# Designing an antibody Fv against a DUF3240 family protein

Target, a DUF3240 family protein from Noviherbaspirillum: MTAPCDCLLTLVVPASIEDALLEHLAAHPEWADSLMVSHQDGMGKGAHLVTAMEKVRGRARMALVTMPMQAQQVDVLLASVRHQFPTPALSWWTVPLTAYGRSG

Starting design, an antibody Fv whose heavy and light chains are each numbered sequentially from their first residue: VH: EVQLVQSGAEVKKPGASVKVSCKASGYNSSYYNMHWVRQAPGQGLEWMGRINPYDGEANYAQKFQGRVTMTRDTSISTAYMELSRLRSDDTAVYYCARGYLDYWGQGTLVTVSS VL: QSVLTQPPSVSEAPRQRVTISCSGSSSNIGRDGVHWYQQLPGKAPKLLIYYDEYRKAGVSDRFSGSKSGTSASLAISGLQSEDEADYYCAALDSRLGIEVFGGGTKLTVL

The two are predicted to dock like this:
């Protein structure tokens, strides 16, 4: 039984790395045992333009991976992602949670 | 499942070069660092360098700078380490290992003798 | 000279507990996670513990890891003859951007 989640971590990566990132996160349920994925077009510093279409449009398809977590484990998860994947296009933020629960 | 399968043992003479391969399967190797680590007989583990397979950029331990080249072929999920101007003290088992060194190849014995 | 310092050997009786130490610096162990590997004779290293305290799936709960400051420890309880192996600690040195290893510790079960 793990302690309750007290923050929400969102990782933002290029869509191309999504499957590798999810594989890594799925192998480490001790840090986050559930996650949600959404997709958005990114612009600005956080976008990593790869395809010719992305470079023409100035927008990149990004995956946002959001995980309820214990705040004390965020740093080790981030270290593992940076160590595992040498992508320059990783960004993240955390949001404190006032409550977290599940009905199942 | 993650697998790293290396090329077979090699016997080389001093002054020659060796190129060891490491074929990855069970994951998308284009996004994971690949490290090379060697172990001389009866000795500890020695990090040689790593390659970023996404862009092909490599970083080498200072000891091997100028003698080692790390490359990859993403189309066949294979990383390579080439060590030139071999000496007898390069006799070792050479390992590939991915990422934060969570999975390792089986090792490749390189023997350098006259 | 290895960057991380381990005792060259340790020994202990079957069913007892042994610890293996690993000392580093603020740029490696003090800043980044410590990983522990078991290397059986003639085999590749096998990850036991990653990021100080987390046990790799399939590794017995007799193995545990801990860290304090710039030092780390691997503990093995209930020692068995198959635990005889070389054990290595490793970390990323974030200042140098390289992987660093301990010199290895040979465990003998007497």
């Amino acid at each position: 039984m793990t302690a309750p989640c007290d923050c929400l971590l969102t990782l933002v990566v290029p869509a191309s790395i999504e499957d590798a990132l999810l594989e890594h996160l799925a192998a480490h349920p001790e840090w986050a045992d559930s996650l949600m994925v959404s997709h958005q077009d990114g612009m600005g510093k956080g976008a990593h333009l790869v395809t010719a279409m992305e470079k023409v449009r100035g927008r990149a398809r990004m995956a946002l991976v959001t995980m309820p977590m214990q705040a004390q484990q965020v740093d080790v998860l981030l270290a593992s992602v940076r160590h595992q994947f040498p992508t320059p296009a990783l960004s993240w933020w955390t949001v404190p949670l006032t409550a977290y629960g599940r009905s199942g | 499942e993650v697998q790293l399968v290396q090329s077979g043992a090699e016997v080389k003479k001093p002054g020659a070069s060796v190129k060891v391969s490491c074929k990855a399967s069970g994951y998308n190797s284009s996004y994971y660092n690949m490290h090379w680590v060697r172990q001389a007989p009866g000795q500890g583990l020695e990090w040689m360098g790593r390659i970023n397979p996404y862009d092909g950029e490599a970083n080498y331990a200072q000891k091997f700078q100028g003698r080692v080249t790390m490359t990859r072929d993403t189309s066949i999920s294979t990383a390579y380490m080439e060590l030139s101007r071999l000496r007898s003290d390069d006799t070792a088992v050479y390992y590939c290992a991915r990422g934060y060194l969570d999975y390792w190849g089986q090792g490749t014995l390189v023997t350098v003798s006259s | 000279q290895s960057v991380l310092t381990q005792p060259p050997s340790v020994s202990e009786a079957p069913r007892q507990r042994v610890t293996i130490s690993c000392s580093g610096s603020s740029s490696n162990i003090g800043r980044d996670g410590v990983h522990w590997y078991q290397q059986l004779p003639g085999k590749a290293p096998k990850l036991l513990i990653y990021y100080d305290e987390y046990r790799k799936a399939g590794v017995s709960d007799r193995f545990s890891g801990s860290k304090s400051g710039t030092s780390a420890s691997l503990a093995i309880s209930g020692l068995q003859s198959e635990d005889e192996a070389d054990y290595y600690c490793a970390a990323l040195d974030s200042r140098l951007g390289i992987e660093v290893f301990g010199g290895g510790t040979k465990l003998t079960v007497l």

Every structure and every binding effect described here is computed from models, not measured.

## Trial 1: heavy Y100L

In terms of binding the target, Y100L presumably makes the binder far inferior to the best design so far, which is still the starting design. Heavy Tyr100 sits in CDR-H3. Its side chain lies against target His24, His28, His83 and Gln84 and hydrogen-bonds to His28, while its backbone hydrogen-bonds to Gln84. With leucine, the model finds no placement it trusts, so there are no new contacts to read. A likely reason is that leucine has no hydroxyl with which to keep the bond to His28. Tyr100 stays.

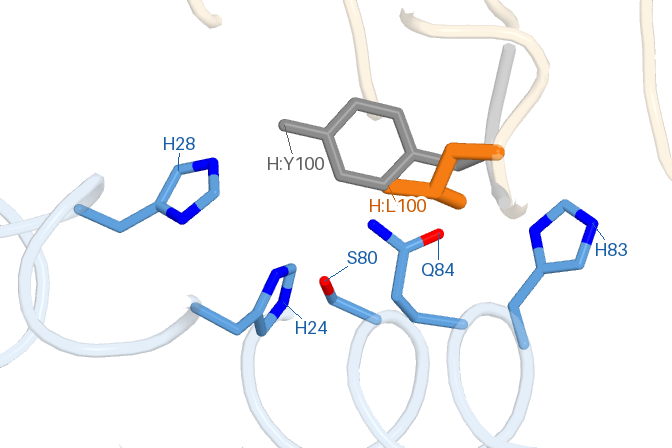
Heavy Y100L, with the old side chain in gray, the new one in orange and target residues His24, His28, Ser80, His83 and Gln84 in blue. Dashes in these pictures mark polar contacts in a single prediction; only those that persist from model to model count as bonds in the text.

## Trial 2: heavy G99M

Status of G99M: predicted affinity strongly diminished versus the best design so far. Heavy Gly99, next to Tyr100 in CDR-H3, makes only slight contact with target His83 and Gln84. The methionine variant has no reliable modelled pose. Glycine has no side chain, so a long one here probably crowds a close approach between the loop and the target. Gly99 is kept.

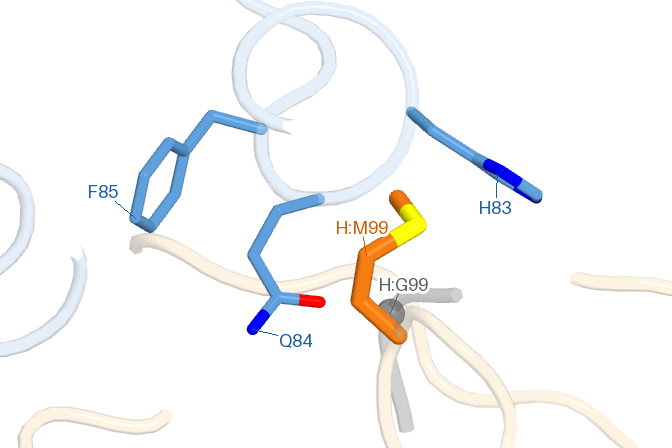
Heavy G99M, laid onto the earlier design's pose, near target His83, Gln84 and Phe85.

## Trial 3: heavy Y32R + Y54F + Y100L

Per the model, Y32R + Y54F + Y100L probably lowers affinity for the target by a wide margin. Heavy Tyr32, in CDR-H1, lies against target Ala20, Gln84 and Phe85, and its side chain hydrogen-bonds to Glu23 and to the backbone of Ala20. Heavy Tyr54, in CDR-H2, only grazes His48 and Val50. The triple variant cannot be placed with confidence. Y100L alone already gives a large predicted loss in this same design, so it may account for the result; what Y32R and Y54F contribute stays unknown. None is carried forward.

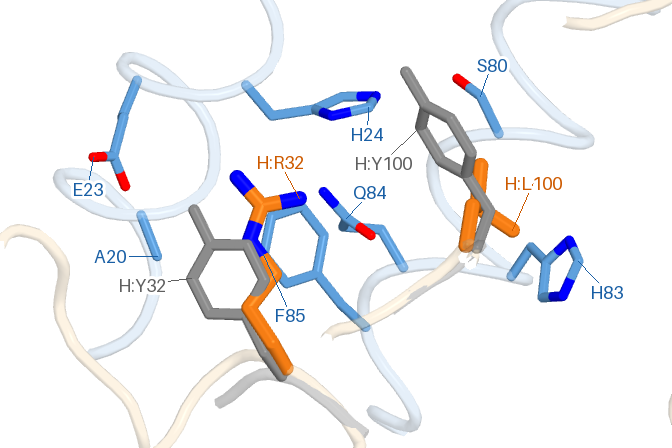
Heavy Y32R and Y100L, laid onto the earlier design's pose, near target Ala20, Glu23, His24, Ser80, His83, Gln84 and Phe85.

## Trial 4: heavy N33V

The N33V variant shows much improved predicted binding to the target. Heavy Asn33, in CDR-H1, bonds through its side chain to the backbone of target His83, pairs backbone to backbone with Gln84, and rests against Pro86. Valine gives up the His83 bond but keeps the other two contacts. Nearby, heavy Asn28 gains contact with Ala20 and a backbone hydrogen bond to Glu23, while heavy Asn52 loses its contact with Pro86. The gain may reflect a better match between nonpolar valine and the proline. N33V is carried forward, and this variant becomes the best design so far.

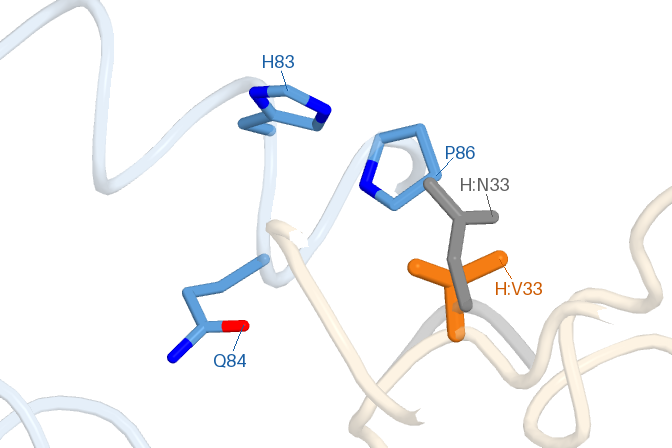
Heavy N33V beside target His83, Gln84 and Pro86.

## Trial 5: heavy Y27N + Y32K + Y100S

Under Y27N + Y32K + Y100S, predicted binding to the target is far worse. Heavy Tyr27, in CDR-H1, touches target Glu23 only lightly, whereas Tyr32 and Tyr100 hold the broad contacts already described. The model offers no dependable pose for the variant. Lysine and serine both lack an aromatic ring, so the two larger tyrosine surfaces are probably missed, though the three mutations cannot be separated. All three tyrosines remain.

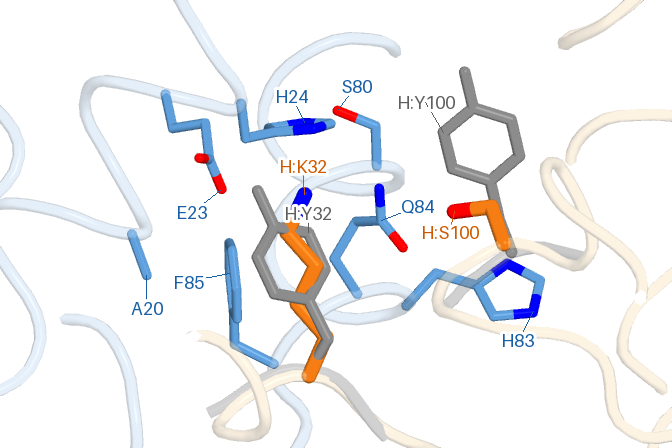
Heavy Y32K and Y100S, laid onto the earlier design's pose, near target Ala20, Glu23, His24, Ser80, His83, Gln84 and Phe85.

## Trial 6: light G97D

Following G97D, the complex with the target is predicted to be more stable. Light Gly97 is in CDR-L3 and has no lasting contact with the target; neither does the aspartate that replaces it. The contacts therefore do not explain the gain. The mutation adds a negative charge, but nothing in the model ties that charge to a target residue. G97D joins N33V in the best design so far.

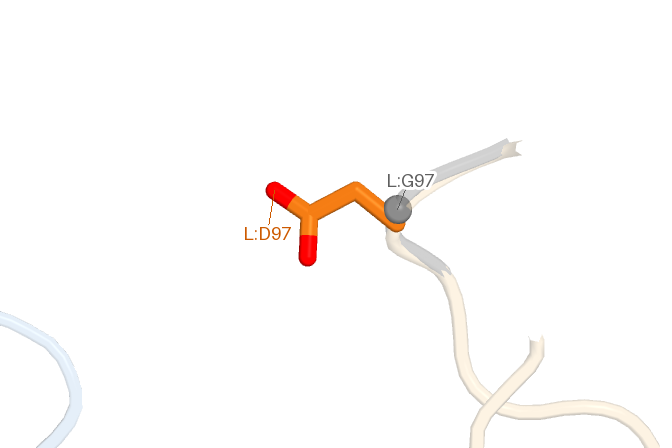
Light G97D, with no target residue close enough to be drawn.

## Trial 7: heavy N28K + heavy Y31V + light R31G

In terms of binding the target, N28K + Y31V + R31G presumably makes the binder superior to the best design so far. Heavy residues 28 and 31 are in CDR-H1; light residue 31 is in CDR-L1 and has no steady target contact before or after. Lys28 keeps the contact with target Ala20 and the backbone bond to Glu23, and adds contact with Asp19. Val31 still lies against Ile17, Ala20 and Phe85, but loses tyrosine's contact with Ser16 and its bond to that residue's backbone. Elsewhere, heavy Tyr54 gains a hydrogen bond to Ser16, and heavy Tyr32 gains one to the backbone of His24. A positive lysine plausibly suits acidic Asp19, but the gain belongs to the set, not to any one member. All three are carried forward.

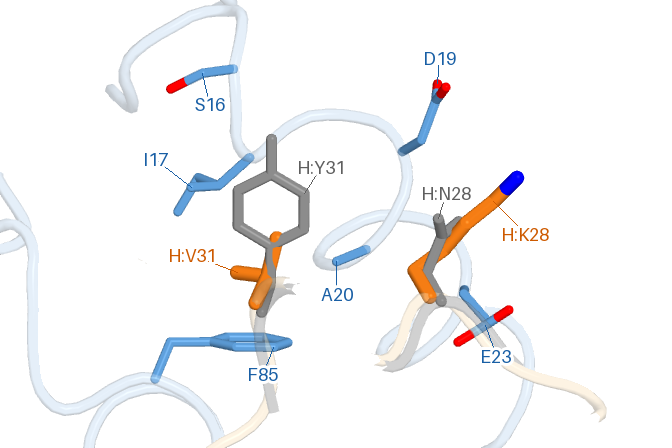
Heavy N28K and Y31V beside target Ser16, Ile17, Asp19, Ala20, Glu23 and Phe85.

## Trial 8: heavy V31L + heavy D55N + light Y51L

Status of V31L + D55N + Y51L: predicted affinity greatly diminished versus the best design so far. Heavy Val31 lies against target Ile17, Ala20 and Phe85. Heavy Asp55, in CDR-H2, hydrogen-bonds to Thr87. Light Tyr51, in CDR-L2, covers Trp31, Val76, Ala79 and Ser80 and bonds to His83. No trustworthy pose emerges for the variant. Leucine at light 51 cannot replace the tyrosine hydroxyl's bond, which may contribute, but the mutations were not tested apart. None is kept.

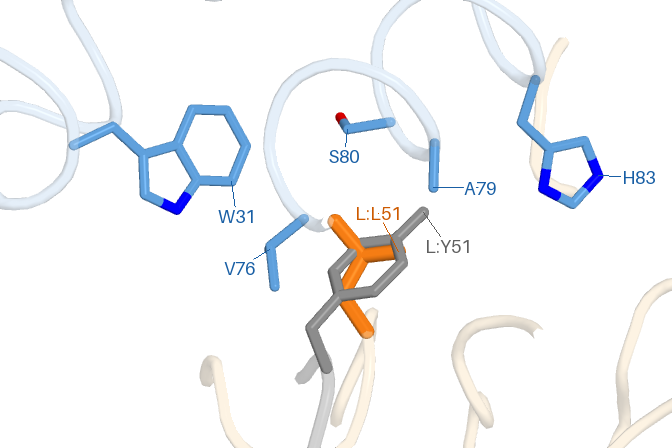
Light Y51L beside target Trp31, Val76, Ala79, Ser80 and His83.

## Trial 9: heavy K28R

Per the model, K28R probably does not alter affinity for the target appreciably. Heavy Lys28 touches target Asp19 and Ala20, with a backbone hydrogen bond to Glu23. Arginine keeps all of this, adds contact with Glu23 and forms a salt bridge with Asp19. Both side chains are positively charged, which probably explains why they rank alike; the extra contacts bring no visible benefit. The best design so far keeps Lys28.

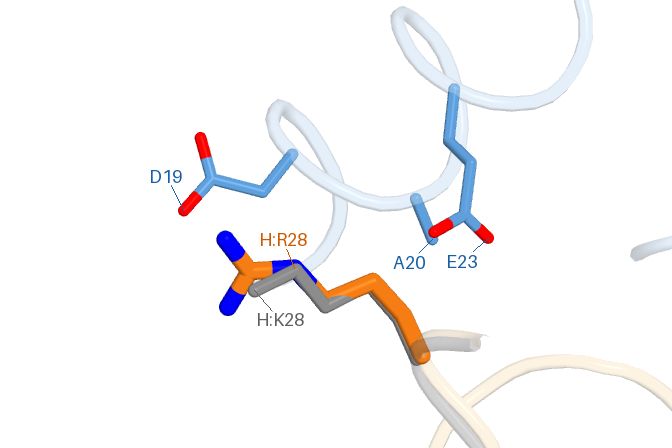
Heavy K28R beside target Asp19, Ala20 and Glu23.

## Trial 10: heavy V33W + heavy R98S + light E99Y

The V33W + R98S + E99Y variant shows severely reduced predicted binding to the target. Heavy Val33 rests against target Pro86 and pairs by backbone with Gln84. Heavy Arg98, in CDR-H3, has slight contact with Glu23 and Gln84. Light Glu99, in CDR-L3, touches and hydrogen-bonds to His83. The model cannot settle the variant into a credible pose. Tryptophan is much bulkier than valine and may not fit at position 33, though the other two mutations could be equally responsible. All three are dropped.

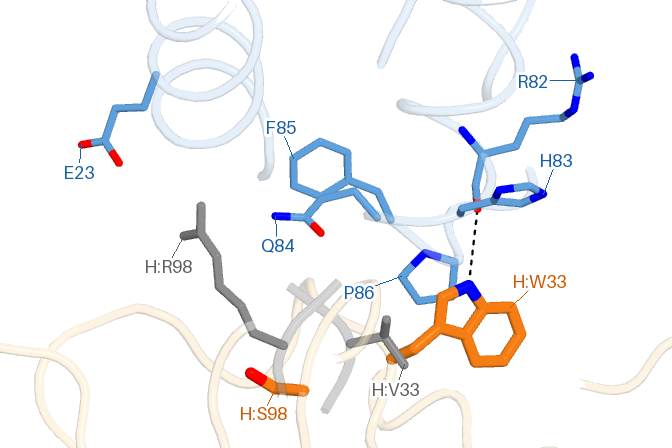
Heavy V33W and R98S near target Glu23, Arg82, His83, Gln84, Phe85 and Pro86.

## Trial 11: heavy Y100H

Under Y100H, predicted binding to the target is far worse. Heavy Tyr100 still has the contacts it had in the starting design: His24, His28, His83 and Gln84, with bonds to His28 and Gln84. The histidine variant gets no confident placement. Histidine is aromatic and polar but lacks tyrosine's hydroxyl, which may be what is missed. Tyr100 stays.

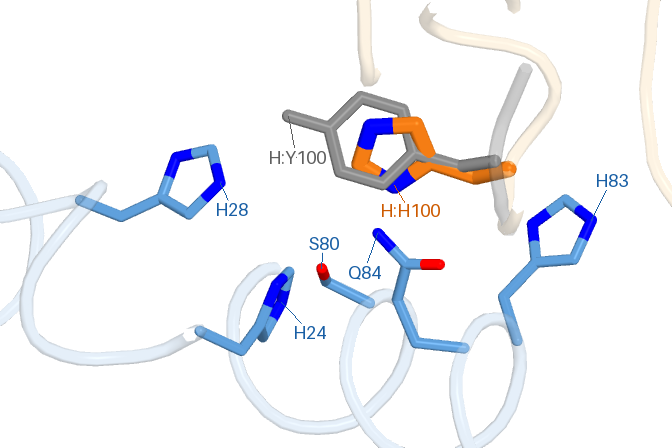
Heavy Y100H near target His24, His28, Ser80, His83 and Gln84.

## Trial 12: heavy V31F + Y100L + L101Q

Following V31F + Y100L + L101Q, the complex with the target is predicted to be far less stable. Val31 and Tyr100 hold the contacts already described, and heavy Leu101, in CDR-H3, only brushes target His83. Again the variant lacks a reliable pose. Y100L alone gave a large predicted loss in the starting design, so it is a likely contributor here; V31F and L101Q cannot be judged. The best design so far is unchanged.

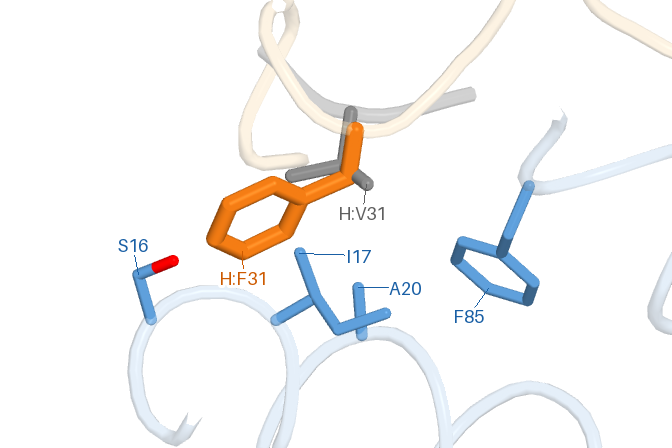
Heavy V31F near target Ser16, Ile17, Ala20 and Phe85.

## Trial 13: heavy Y100W

In terms of binding the target, Y100W presumably makes the binder far inferior to the best design so far. Tryptophan offers a large aromatic surface in place of heavy Tyr100, yet the model reaches no firm pose against target His24, His28, His83 and Gln84. An aromatic ring alone does not seem to be enough; tryptophan is bulkier and has no hydroxyl. The tyrosine is retained.

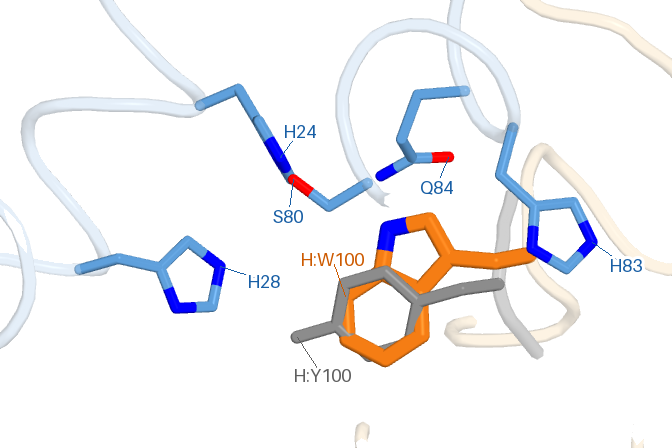
Heavy Y100W near target His24, His28, Ser80, His83 and Gln84.

## Trial 14: light L92I

Status of L92I: predicted affinity essentially retained from the best design so far. Light Leu92, in CDR-L3, makes marginal contact with target His83, and isoleucine makes a somewhat fuller one. The two side chains are alike in size and nonpolar character, which probably explains the similar ranking. Leu92 is kept.

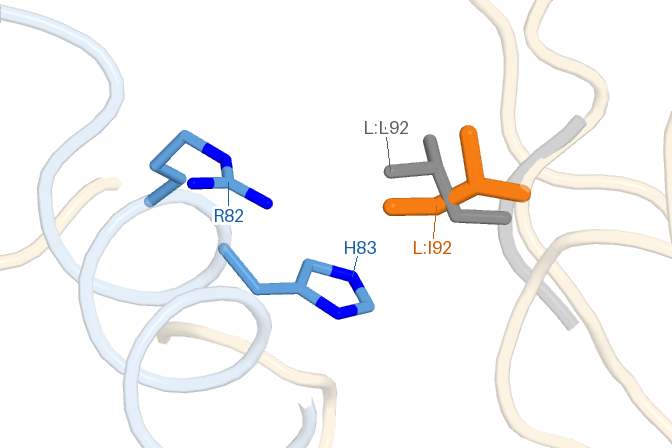
Light L92I beside target Arg82 and His83.

## Trial 15: light D32S

Per the model, D32S probably leaves affinity for the target about the same. Light Asp32, in CDR-L1, has only faint contact with target Ala79 and Arg82, and serine has no steady contact at all. So little is lost that a similar ranking is unsurprising. Asp32 stays.

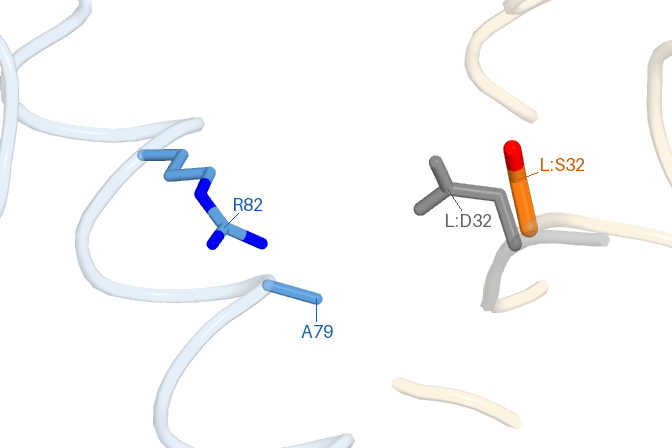
Light D32S near target Ala79 and Arg82.

## The overall best design

The best design overall is the one reached in trial 7. It carries heavy N28K, Y31V and N33V with light R31G and G97D, and is predicted to bind far better than the starting design.

Final design: VH: EVQLVQSGAEVKKPGASVKVSCKASGYKSSVYVMHWVRQAPGQGLEWMGRINPYDGEANYAQKFQGRVTMTRDTSISTAYMELSRLRSDDTAVYYCARGYLDYWGQGTLVTVSS VL: QSVLTQPPSVSEAPRQRVTISCSGSSSNIGGDGVHWYQQLPGKAPKLLIYYDEYRKAGVSDRFSGSKSGTSASLAISGLQSEDEADYYCAALDSRLDIEVFGGGTKLTVL

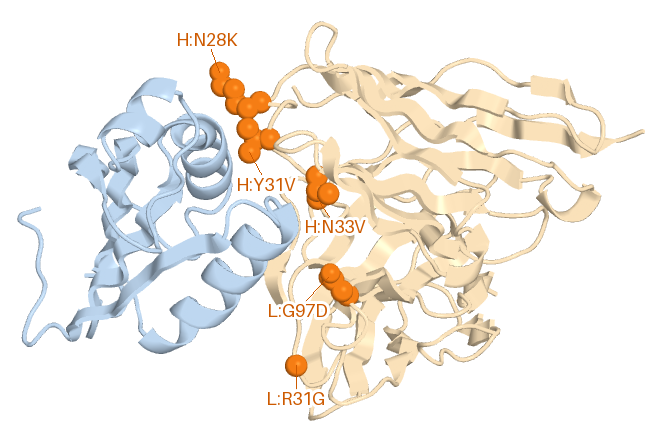
The whole final complex, with the target in pale blue, the binder in pale orange and the side chains that differ from the start as orange spheres.

## What this target wants from a binder

The predictions favor tyrosine at heavy 100, set among target His24, His28, His83 and Gln84. Leucine, histidine and tryptophan each fail there alone, so both the ring and the hydroxyl seem to matter. Glycine is favored beside it at heavy 99, where methionine fails.

At heavy 33, next to Pro86, a small nonpolar valine is preferred to asparagine; tryptophan appears only in a failed combination. At heavy 28, near Asp19 and Glu23, a positive charge looks suitable, with lysine and arginine about equal. Valine at heavy 31 belongs to a successful set, but its own share is unproven, as is the harm from leucine or phenylalanine.

Heavy Tyr32 and light Tyr51 make broad contacts and hydrogen bonds, and light Glu99 bonds to His83. Keeping them is prudent, although their replacements were tried only in combinations. Light 92 and 32, at the margin, tolerate the single changes tried. Light G97D helps in the predictions without a contact to explain it, so it is better kept than generalized into a rule.